# Stepwise redesign of a minibinder against Vibrio shikimate kinase

Shikimate kinase from Vibrio, an enzyme of aromatic amino acid synthesis, presents a mixed surface to a binder. Greasy and aromatic side chains lie beside acids, bases and exposed loop backbone. A binder has to cover the nonpolar part with well-fitting side chains and also give the charged and polar groups suitable partners.

The sequence used for the target, which may be one domain of the protein, is: MANRTLIFGNIGAGKSALAIKVSSITGQKHIELDELAWHDEQHSIAEKMQFLSSELQHLNTSGNWVAEGVFGQSLSKLMVKTTQVIFLDMPLLVCLNQLDKRYRNKLHVSDLERQKLWARSYYQRETANSYAYHNELFDRFSGHKIRISDAKSLKEFCTKLDRTKNAHNLTLID

The binder is a 64-residue helical minibinder, and its starting sequence is: SEAEKLVEELKKLFKTPEEVVEALESMYKSAKEKGGSSPFLYPEFFDLPSVSHLISVFLYLEEQ

A model of the two together, with the target as the first chain:
């Protein structure tokens, strides 16, 4: 099992859920690259940038993790230490539906619509947080990597992961 | 790529991480004033092209 897993893709693709699954099976520590640094209104831009820099430095010197995010600057900085890449390249409609399910009763309607617009722009924007940037990161990575592009492939990956845990448990008991 | 060229040009303009943060804060204040009551709750600000490139420059300078 790879020790340092990096999961990226569009918002709403299911990166956090997949990272939680990997973490629960392998014991790798789940790291949310985007959530705390970018959504906390209590911190200034300077504090957010310092959190980002400190977190990336820590991850590049620490042991086992599964980290996930959309922000390509963070992803790019971690690639050197990454042992496995997962590009969660899910269809847009899947991403939009998952955003609806996650946030329908938690966000104001206008805020949810802004998130969905950002999800739609993933394919056209030219920043580090785009399909093109993520695809190039994936293509350039020379280690173990997998692109997951539909619900069936995702389920198959998770089933294989469960089998690995089950086979390991049986072996250890013997 | 054009993004990589722009980041390289921006590296010539910024000598310290603090200079980049000052630019980011100025840009955020301007964006917030235009946005009204709804906070930039989401990473839309950090996905603006100029902001995204400045974050790349910041991380580069932190490693120097």

On the target, Trp38, Ile45, Met49, Phe71 and Trp118 supply most of the nonpolar surface. Asp34, Glu35 and Asp111 bring negative charge, Lys77, Arg114 and Arg125 positive charge, and Thr127 to Asn129 form a polar loop. In the starting model, binder helices 2, 3 and 4 cover this site. Binder Glu44, Asp47 and Glu63 form salt bridges with target Arg114, Arg125 and Lys77.

Nothing here was tested at the bench: the structures are modelled, and every effect on binding is a model's prediction. Each step is compared with the reference, the best design so far, and its mutations carry forward only if it replaces that reference.

## 1. Phe45→Met

This mutation sits on binder helix 3, where Phe45 makes only light contact with target Ile45.

Predicted binding verdict, Phe45→Met in the binder: much worsened. The reference stays as it was.

Met45 keeps no steady target contact. Binder Val21 loses Met49 and Phe46 loses Ile45, while Glu4 gains a salt bridge with Arg140. Losing the aromatic ring may matter, but so slight a direct contact does not explain so large a drop.

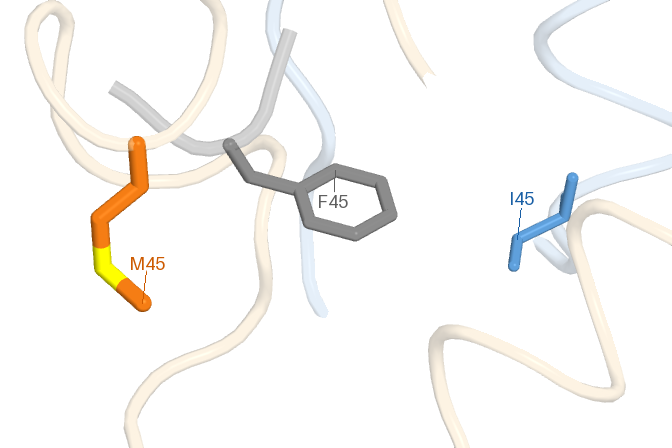
Phe45→Met in close-up, with the old side chain gray, the new one orange and target Ile45 blue. Each close-up shows one of several predicted models, with close polar atoms joined by dashes; only those that persist from model to model count as bonds in the text.

## 2. Pro43→Tyr

Pro43, also on binder helix 3, packs against target Phe71 and Trp118.

Pro43→Tyr on the binder: predicted binding is up against the reference. The mutation is carried forward.

Tyr43 covers the same two aromatic residues. Elsewhere, binder Lys32 gains a salt bridge with Glu41, Pro39 packs on Asp111 and Phe40 on Gln115. A likely reason is that tyrosine's larger aromatic side chain suits this aromatic patch better than proline's small ring.

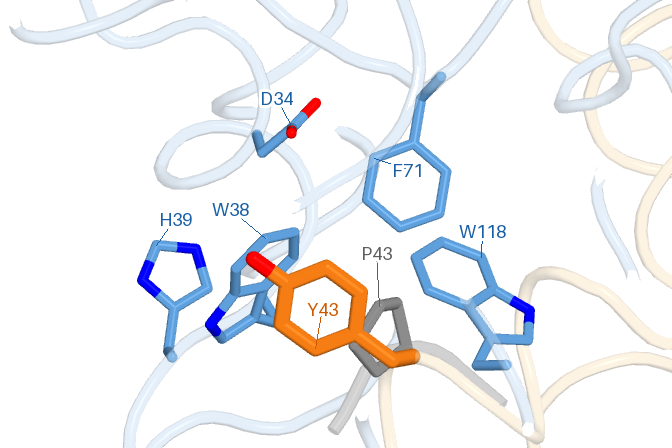
Pro43→Tyr in close-up, with target Asp34, Trp38, His39, Phe71 and Trp118.

## 3. Tyr60→Asp

Tyr60, on binder helix 4, lightly touches target Lys77.

The short version for Tyr60→Asp: likely no real change in binding. The reference is kept, without this mutation.

Asp60 forms a salt bridge with Lys77, while binder Val21 loses its packing on Met49. The new charge pair may add little because binder Glu63 already serves the same lysine.

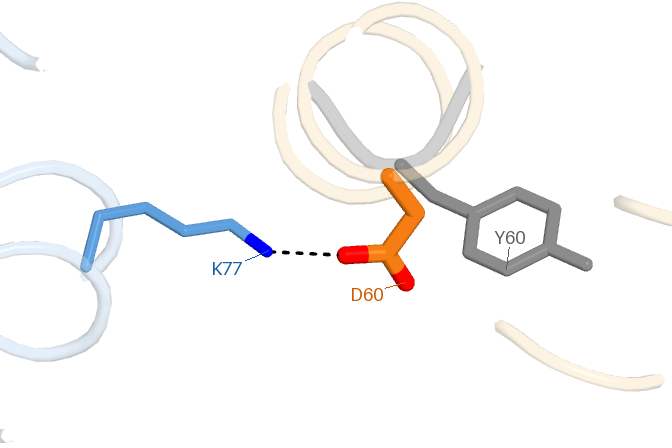
Tyr60→Asp in close-up, with target Lys77.

## 4. Phe45→Leu

This step returns to Phe45 and its light contact with target Ile45, now with leucine as the replacement.

Predicted binding verdict, Phe45→Leu in the binder: much worsened. The reference is unchanged.

Leu45 has no steady target contact, although binder Val21 gains packing on Ile45. Leucine, like methionine, is greasy but lacks an aromatic ring, which may be what this position needs. The interface contacts alone still do not account for the size of the loss.

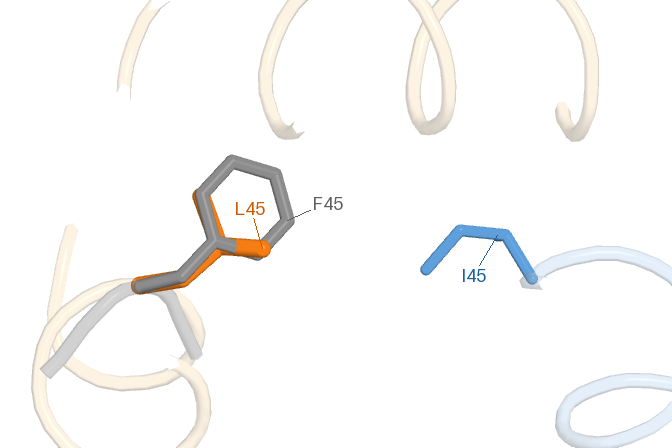
Phe45→Leu in close-up, with target Ile45.

## 5. Lys32→Ile + Phe58→Leu

In the reference, binder Lys32 on helix 2 forms a salt bridge with target Glu41. Phe58 on helix 4 packs on Met49 and Ser53.

Lys32→Ile + Phe58→Leu on the binder: predicted binding is far down against the reference, which stands.

Ile32 makes no steady contact, and Leu58 keeps only Met49. Val21 loses Met49 and Glu62 loses its hydrogen bond to Ser53. Glu4 gains a salt bridge with Arg140, and Ser52 a hydrogen bond to the backbone of Ala128. Lost charge pairing and a smaller side chain could both contribute; the pair does not separate them.

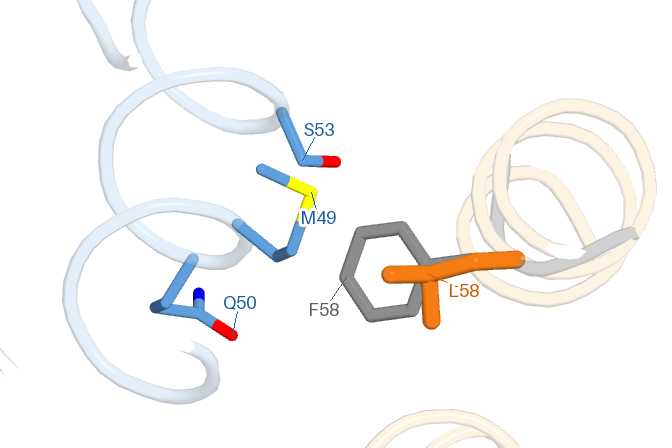
Phe58→Leu in close-up, with target Met49, Gln50 and Ser53.

## 6. Tyr43→Val + Ser56→Leu

Tyr43, now part of the reference, packs on target Phe71 and Trp118. Ser56, on binder helix 4, hydrogen-bonds to Gln73.

The short version for Tyr43→Val + Ser56→Leu: likely much worse binding. Neither mutation is kept.

The model settles on no reliable placement, so new contacts cannot be read. Valine gives up an aromatic ring and leucine gives up a polar group; either loss, or both, may be responsible.

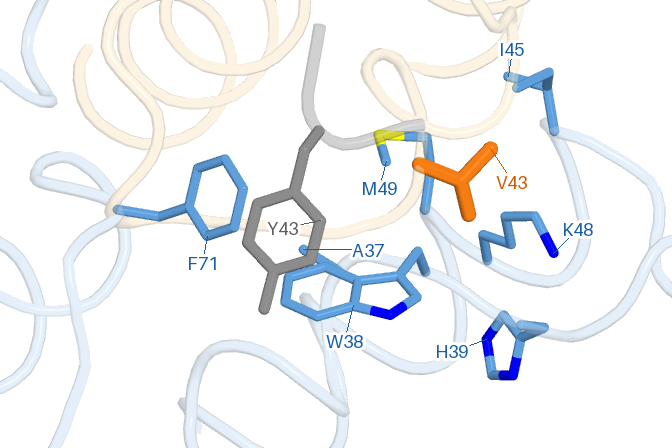
Tyr43→Val laid onto the earlier design's pose, with target Ala37, Trp38, His39, Ile45, Lys48, Met49 and Phe71.

## 7. Leu24→Gln + Phe46→Ile

Binder Leu24 on helix 2 packs on target Ile45 and Met49. Phe46 on helix 3 packs on Ala37, Trp38 and Phe71.

Predicted binding verdict, Leu24→Gln + Phe46→Ile in the binder: much worsened. The reference holds.

No dependable pose emerges for the variant. Glutamine puts a polar group against a greasy patch, and isoleucine removes an aromatic ring. Either is a plausible cause, and this step cannot divide the blame.

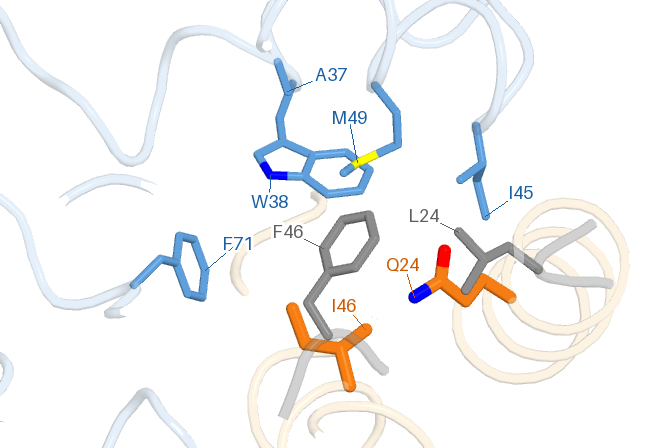
Phe46→Ile and Leu24→Gln in close-up, with target Ala37, Trp38, Ile45, Met49 and Phe71.

## 8. Tyr42→Lys + Tyr43→Leu

These neighbours lie on binder helix 3. Tyr42 packs on target Trp38 and Lys48, and Tyr43 on Phe71 and Trp118.

Tyr42→Lys + Tyr43→Leu on the binder: predicted binding is far down against the reference. Both tyrosines remain.

The modelled placement is too uncertain to give new contacts. Two aromatic rings disappear at once from a surface rich in aromatic residues, a likely cost that cannot be assigned to one position.

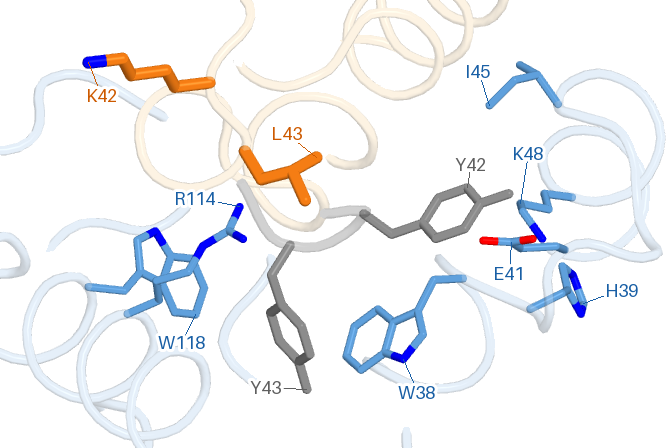
Tyr42→Lys and Tyr43→Leu laid onto the earlier design's pose, with target Trp38, His39, Glu41, Ile45, Lys48, Arg114 and Trp118.

## 9. Leu59→His

Leu59, on binder helix 4, packs on target Ser53, Leu56, Gln73 and Lys77.

The short version for Leu59→His: likely much worse binding. The reference keeps leucine.

The model gives no trustworthy pose for His59. Histidine is more polar than leucine, so it probably fills this partly greasy contact less well.

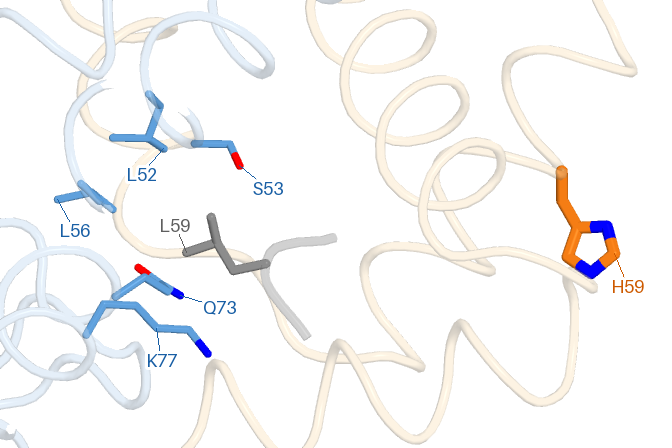
Leu59→His laid onto the earlier design's pose, with target Leu52, Ser53, Leu56, Gln73 and Lys77.

## 10. Phe58→Ser

Here Phe58, which packs on target Met49 and Ser53, is changed alone.

Predicted binding verdict, Phe58→Ser in the binder: much worsened. Phe58 stays in the reference.

Ser58 only grazes Met49. Binder Leu24 also loses Met49, and Glu62 loses its hydrogen bond to Ser53. A small polar side chain probably cannot replace the greasy surface of phenylalanine.

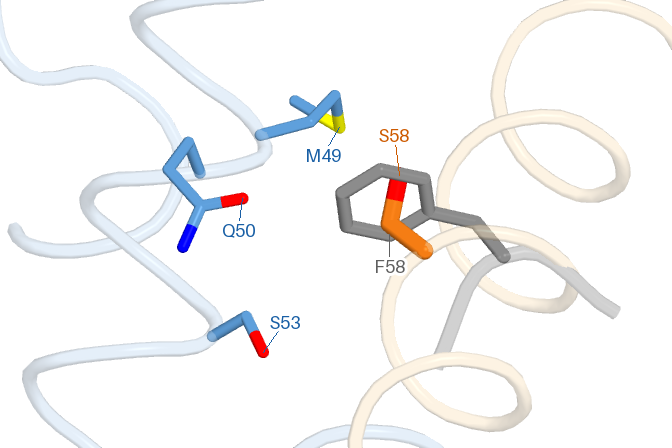
Phe58→Ser in close-up, with target Met49, Gln50 and Ser53.

## 11. Glu25→Ala + Tyr43→Phe

Binder Glu25 on helix 2 packs on target Ile45, while Tyr43 packs on Phe71 and Trp118.

Glu25→Ala + Tyr43→Phe on the binder: predicted binding is far down against the reference, which remains in place.

No firm pose is available. Alanine shortens the side chain facing Ile45, and phenylalanine keeps the ring but drops tyrosine's hydroxyl. That polar group may matter, but the paired change leaves this open.

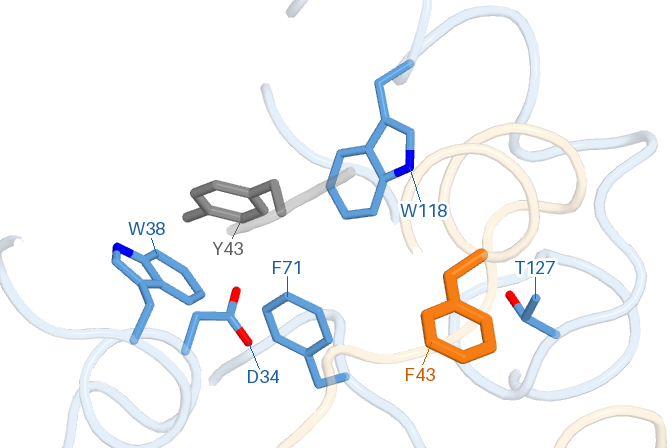
Tyr43→Phe laid onto the earlier design's pose, with target Asp34, Trp38, Phe71, Trp118 and Thr127.

## 12. Ser52→Asp

Ser52, on binder helix 4, hydrogen-bonds to target Gln73 through both its side chain and its backbone.

The short version for Ser52→Asp: likely better binding. Asp52 joins Tyr43 in the reference.

Asp52 keeps a side-chain hydrogen bond to Gln73, packs on Thr127 and hydrogen-bonds to the backbone of Ala128. The backbone of Tyr43 gains a hydrogen bond to Trp118, and Asp47 packs on Arg125. The longer, charged side chain probably serves this polar corner better.

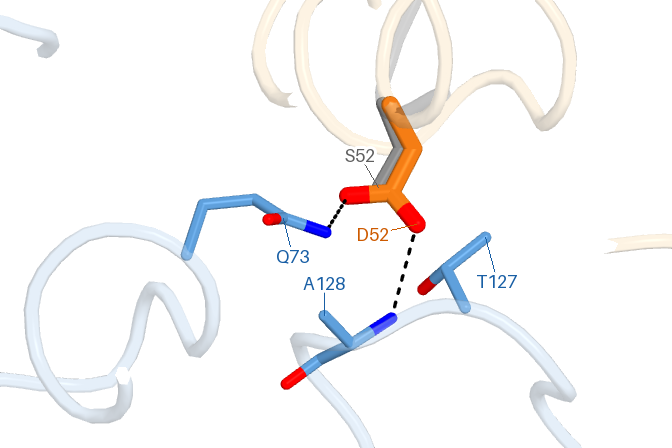
Ser52→Asp in close-up, with target Gln73, Thr127 and Ala128.

## 13. Tyr42→Lys

Tyr42 is now changed alone. In the reference it packs on target Trp38, Asp40, Glu41 and Lys48.

Predicted binding verdict, Tyr42→Lys in the binder: much worsened. The reference retains Tyr42.

The model offers no reliable pose for Lys42. Losing the aromatic surface beside Trp38 may be costly in this background, though without a pose the cause stays uncertain.

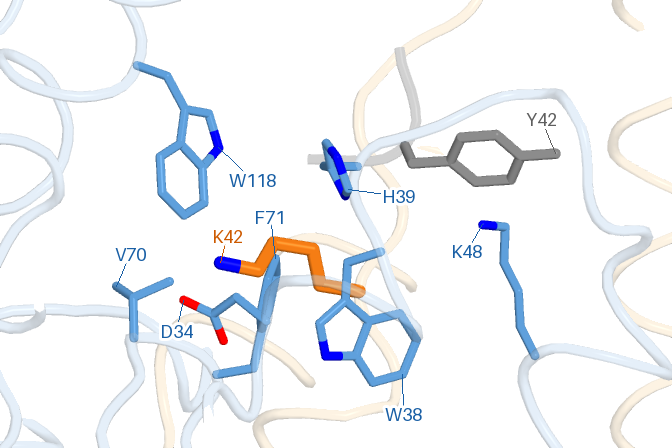
Tyr42→Lys laid onto the earlier design's pose, with target Asp34, Trp38, His39, Lys48, Val70, Phe71 and Trp118.

## 14. Tyr28→Ile + Asp47→Ser

Binder Tyr28 on helix 2 packs on target Ile45. Asp47 on helix 3 forms a salt bridge with Arg125, hydrogen-bonds to Trp118, Thr127 and Asn129, and packs on Trp118, Arg125 and Thr127.

Tyr28→Ile + Asp47→Ser on the binder: predicted binding is far down against the reference. Neither mutation carries forward.

Ile28 still packs on Ile45, but Ser47 retains only Trp118. Backbone hydrogen bonds from Gly35, Tyr43 and Phe46 also disappear, despite some new packing by Val21, Tyr43 and Leu59. Serine's lack of charge probably contributes, although Tyr28→Ile is not tested separately.

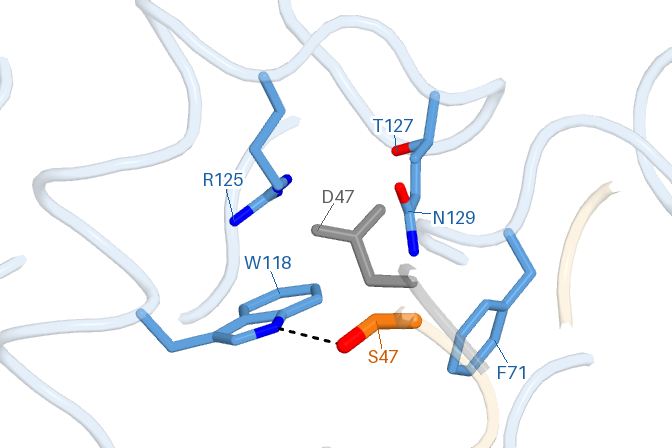
Asp47→Ser in close-up, with target Phe71, Trp118, Arg125, Thr127 and Asn129.

## 15. Phe46→Thr

Phe46 packs on target Trp38, and its backbone hydrogen-bonds to Asn129.

The short version for Phe46→Thr: likely much worse binding. Phe46 is retained.

The variant has no well-defined pose. Threonine is smaller, more polar and not aromatic, so it probably covers Trp38 poorly.

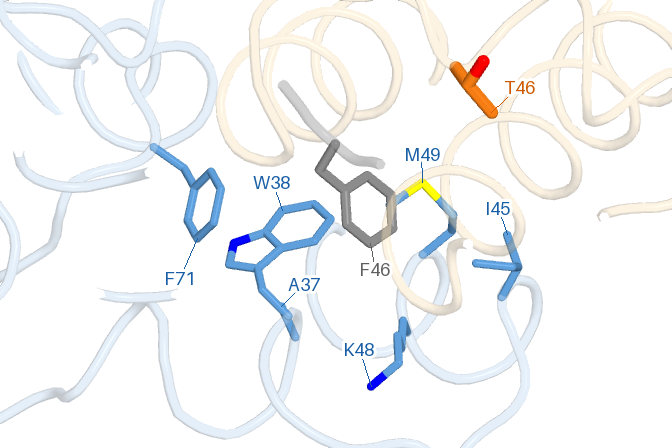
Phe46→Thr laid onto the earlier design's pose, with target Ala37, Trp38, Ile45, Lys48, Met49 and Phe71.

## 16. Ser37→Tyr + Tyr42→Val

Ser37, in a binder loop, has no steady target contact. Tyr42 packs on target Trp38, Asp40, Glu41 and Lys48.

Predicted binding verdict, Ser37→Tyr + Tyr42→Val in the binder: much worsened. The reference is untouched.

No new contacts can be read with confidence. Valine is much smaller than tyrosine and has no ring, a plausible loss beside Trp38, but an effect of Tyr37 cannot be excluded.

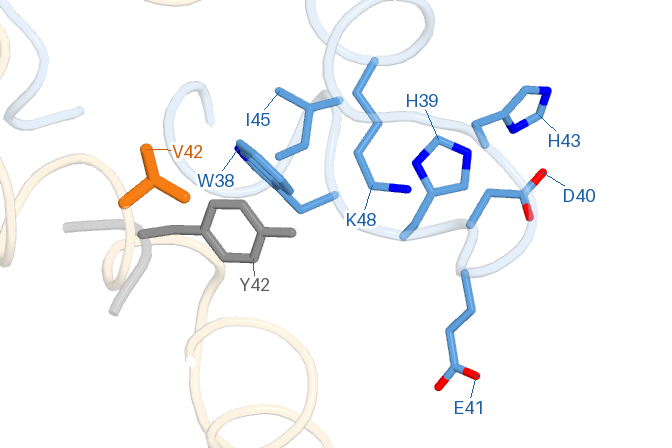
Tyr42→Val in close-up, with target Trp38, His39, Asp40, Glu41, His43, Ile45 and Lys48.

## 17. Pro39→Glu

Pro39, in the loop before binder helix 3, packs on target Asp111.

Pro39→Glu on the binder: predicted binding is far down against the reference, which keeps proline.

The model finds no secure pose. Glutamate would bring negative charge towards the negative Asp111, so repulsion is a likely contributor.

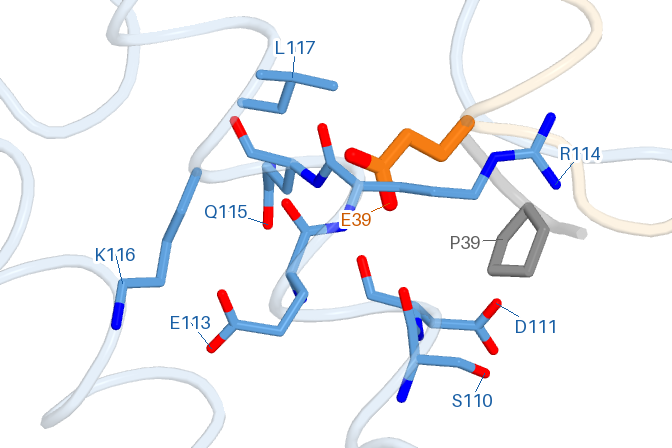
Pro39→Glu laid onto the earlier design's pose, with target Ser110, Asp111, Glu113, Arg114, Gln115, Lys116 and Leu117.

## 18. Ala3→Arg + Tyr42→Lys

Ala3, on binder helix 1, has no steady target contact. Tyr42 packs on target Trp38, Asp40, Glu41 and Lys48.

The short version for Ala3→Arg + Tyr42→Lys: likely better binding. Both mutations enter the reference.

Arg3 packs on Ala128 and Tyr133. Lys42 forms a salt bridge with Glu35 and still packs on Trp38. Binder Tyr28 gains Trp38, and Phe40 exchanges Leu107 for Ile11. Against this, Val21 loses Met49, Gly35 loses its backbone hydrogen bond to Arg114, and Glu4 lies near the like-charged Glu136. Because Tyr42→Lys alone fares far worse in the same background, the gain appears to depend on the combination; Ala3→Arg alone is untested.

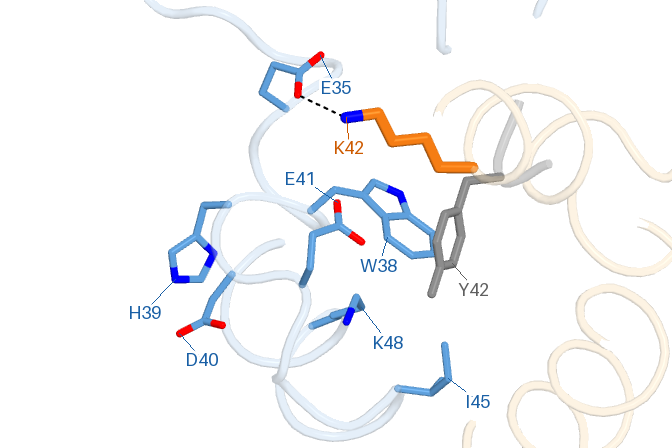
Tyr42→Lys in close-up, with target Glu35, Trp38, His39, Asp40, Glu41, Ile45 and Lys48.

## The final design

The last reference is the overall best. It combines Ala3→Arg, Tyr42→Lys, Pro43→Tyr and Ser52→Asp, and is predicted to bind far better than the start.

Its sequence is: SEREKLVEELKKLFKTPEEVVEALESMYKSAKEKGGSSPFLKYEFFDLPSVDHLISVFLYLEEQ

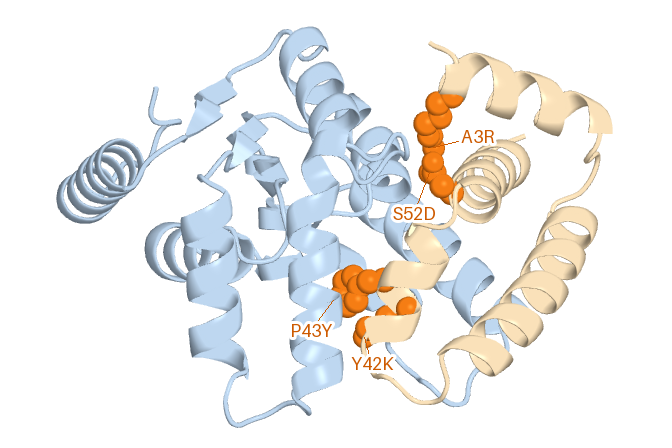
The whole final complex, with the target pale blue, the binder pale orange and the side chains that differ from the start as orange spheres.

## What this target wants from a binder

The predictions favor a broad nonpolar core. Phe46 should stay large and aromatic against Trp38 and its surroundings, and Phe58 does the same beside Met49. Leu59 suits a greasy side chain. Phe45 also appears to need its ring, although its target contacts do not show why.

Position 43 favors tyrosine over proline against Phe71 and Trp118. Valine, leucine and phenylalanine all fare badly there, but only alongside other mutations, so the value of the hydroxyl remains a suggestion. In the final model, Tyr43 also hydrogen-bonds to Glu35.

Around this core, charge should be matched locally. Position 52 favors aspartate, which reaches Gln73 and the backbone of Ala128. Asp47 is probably worth keeping for Arg125 and the nearby loop, though its replacement was tested only in a pair. Near Asp111, proline is favored over glutamate. An extra acid for Lys77 adds little when Glu63 is already there.

Position 42 depends on its context: lysine is favored with Arg3 present and disfavored without it. The predictions therefore favor keeping those two together, and they advise against trimming the aromatic core or placing an acid beside a target acid.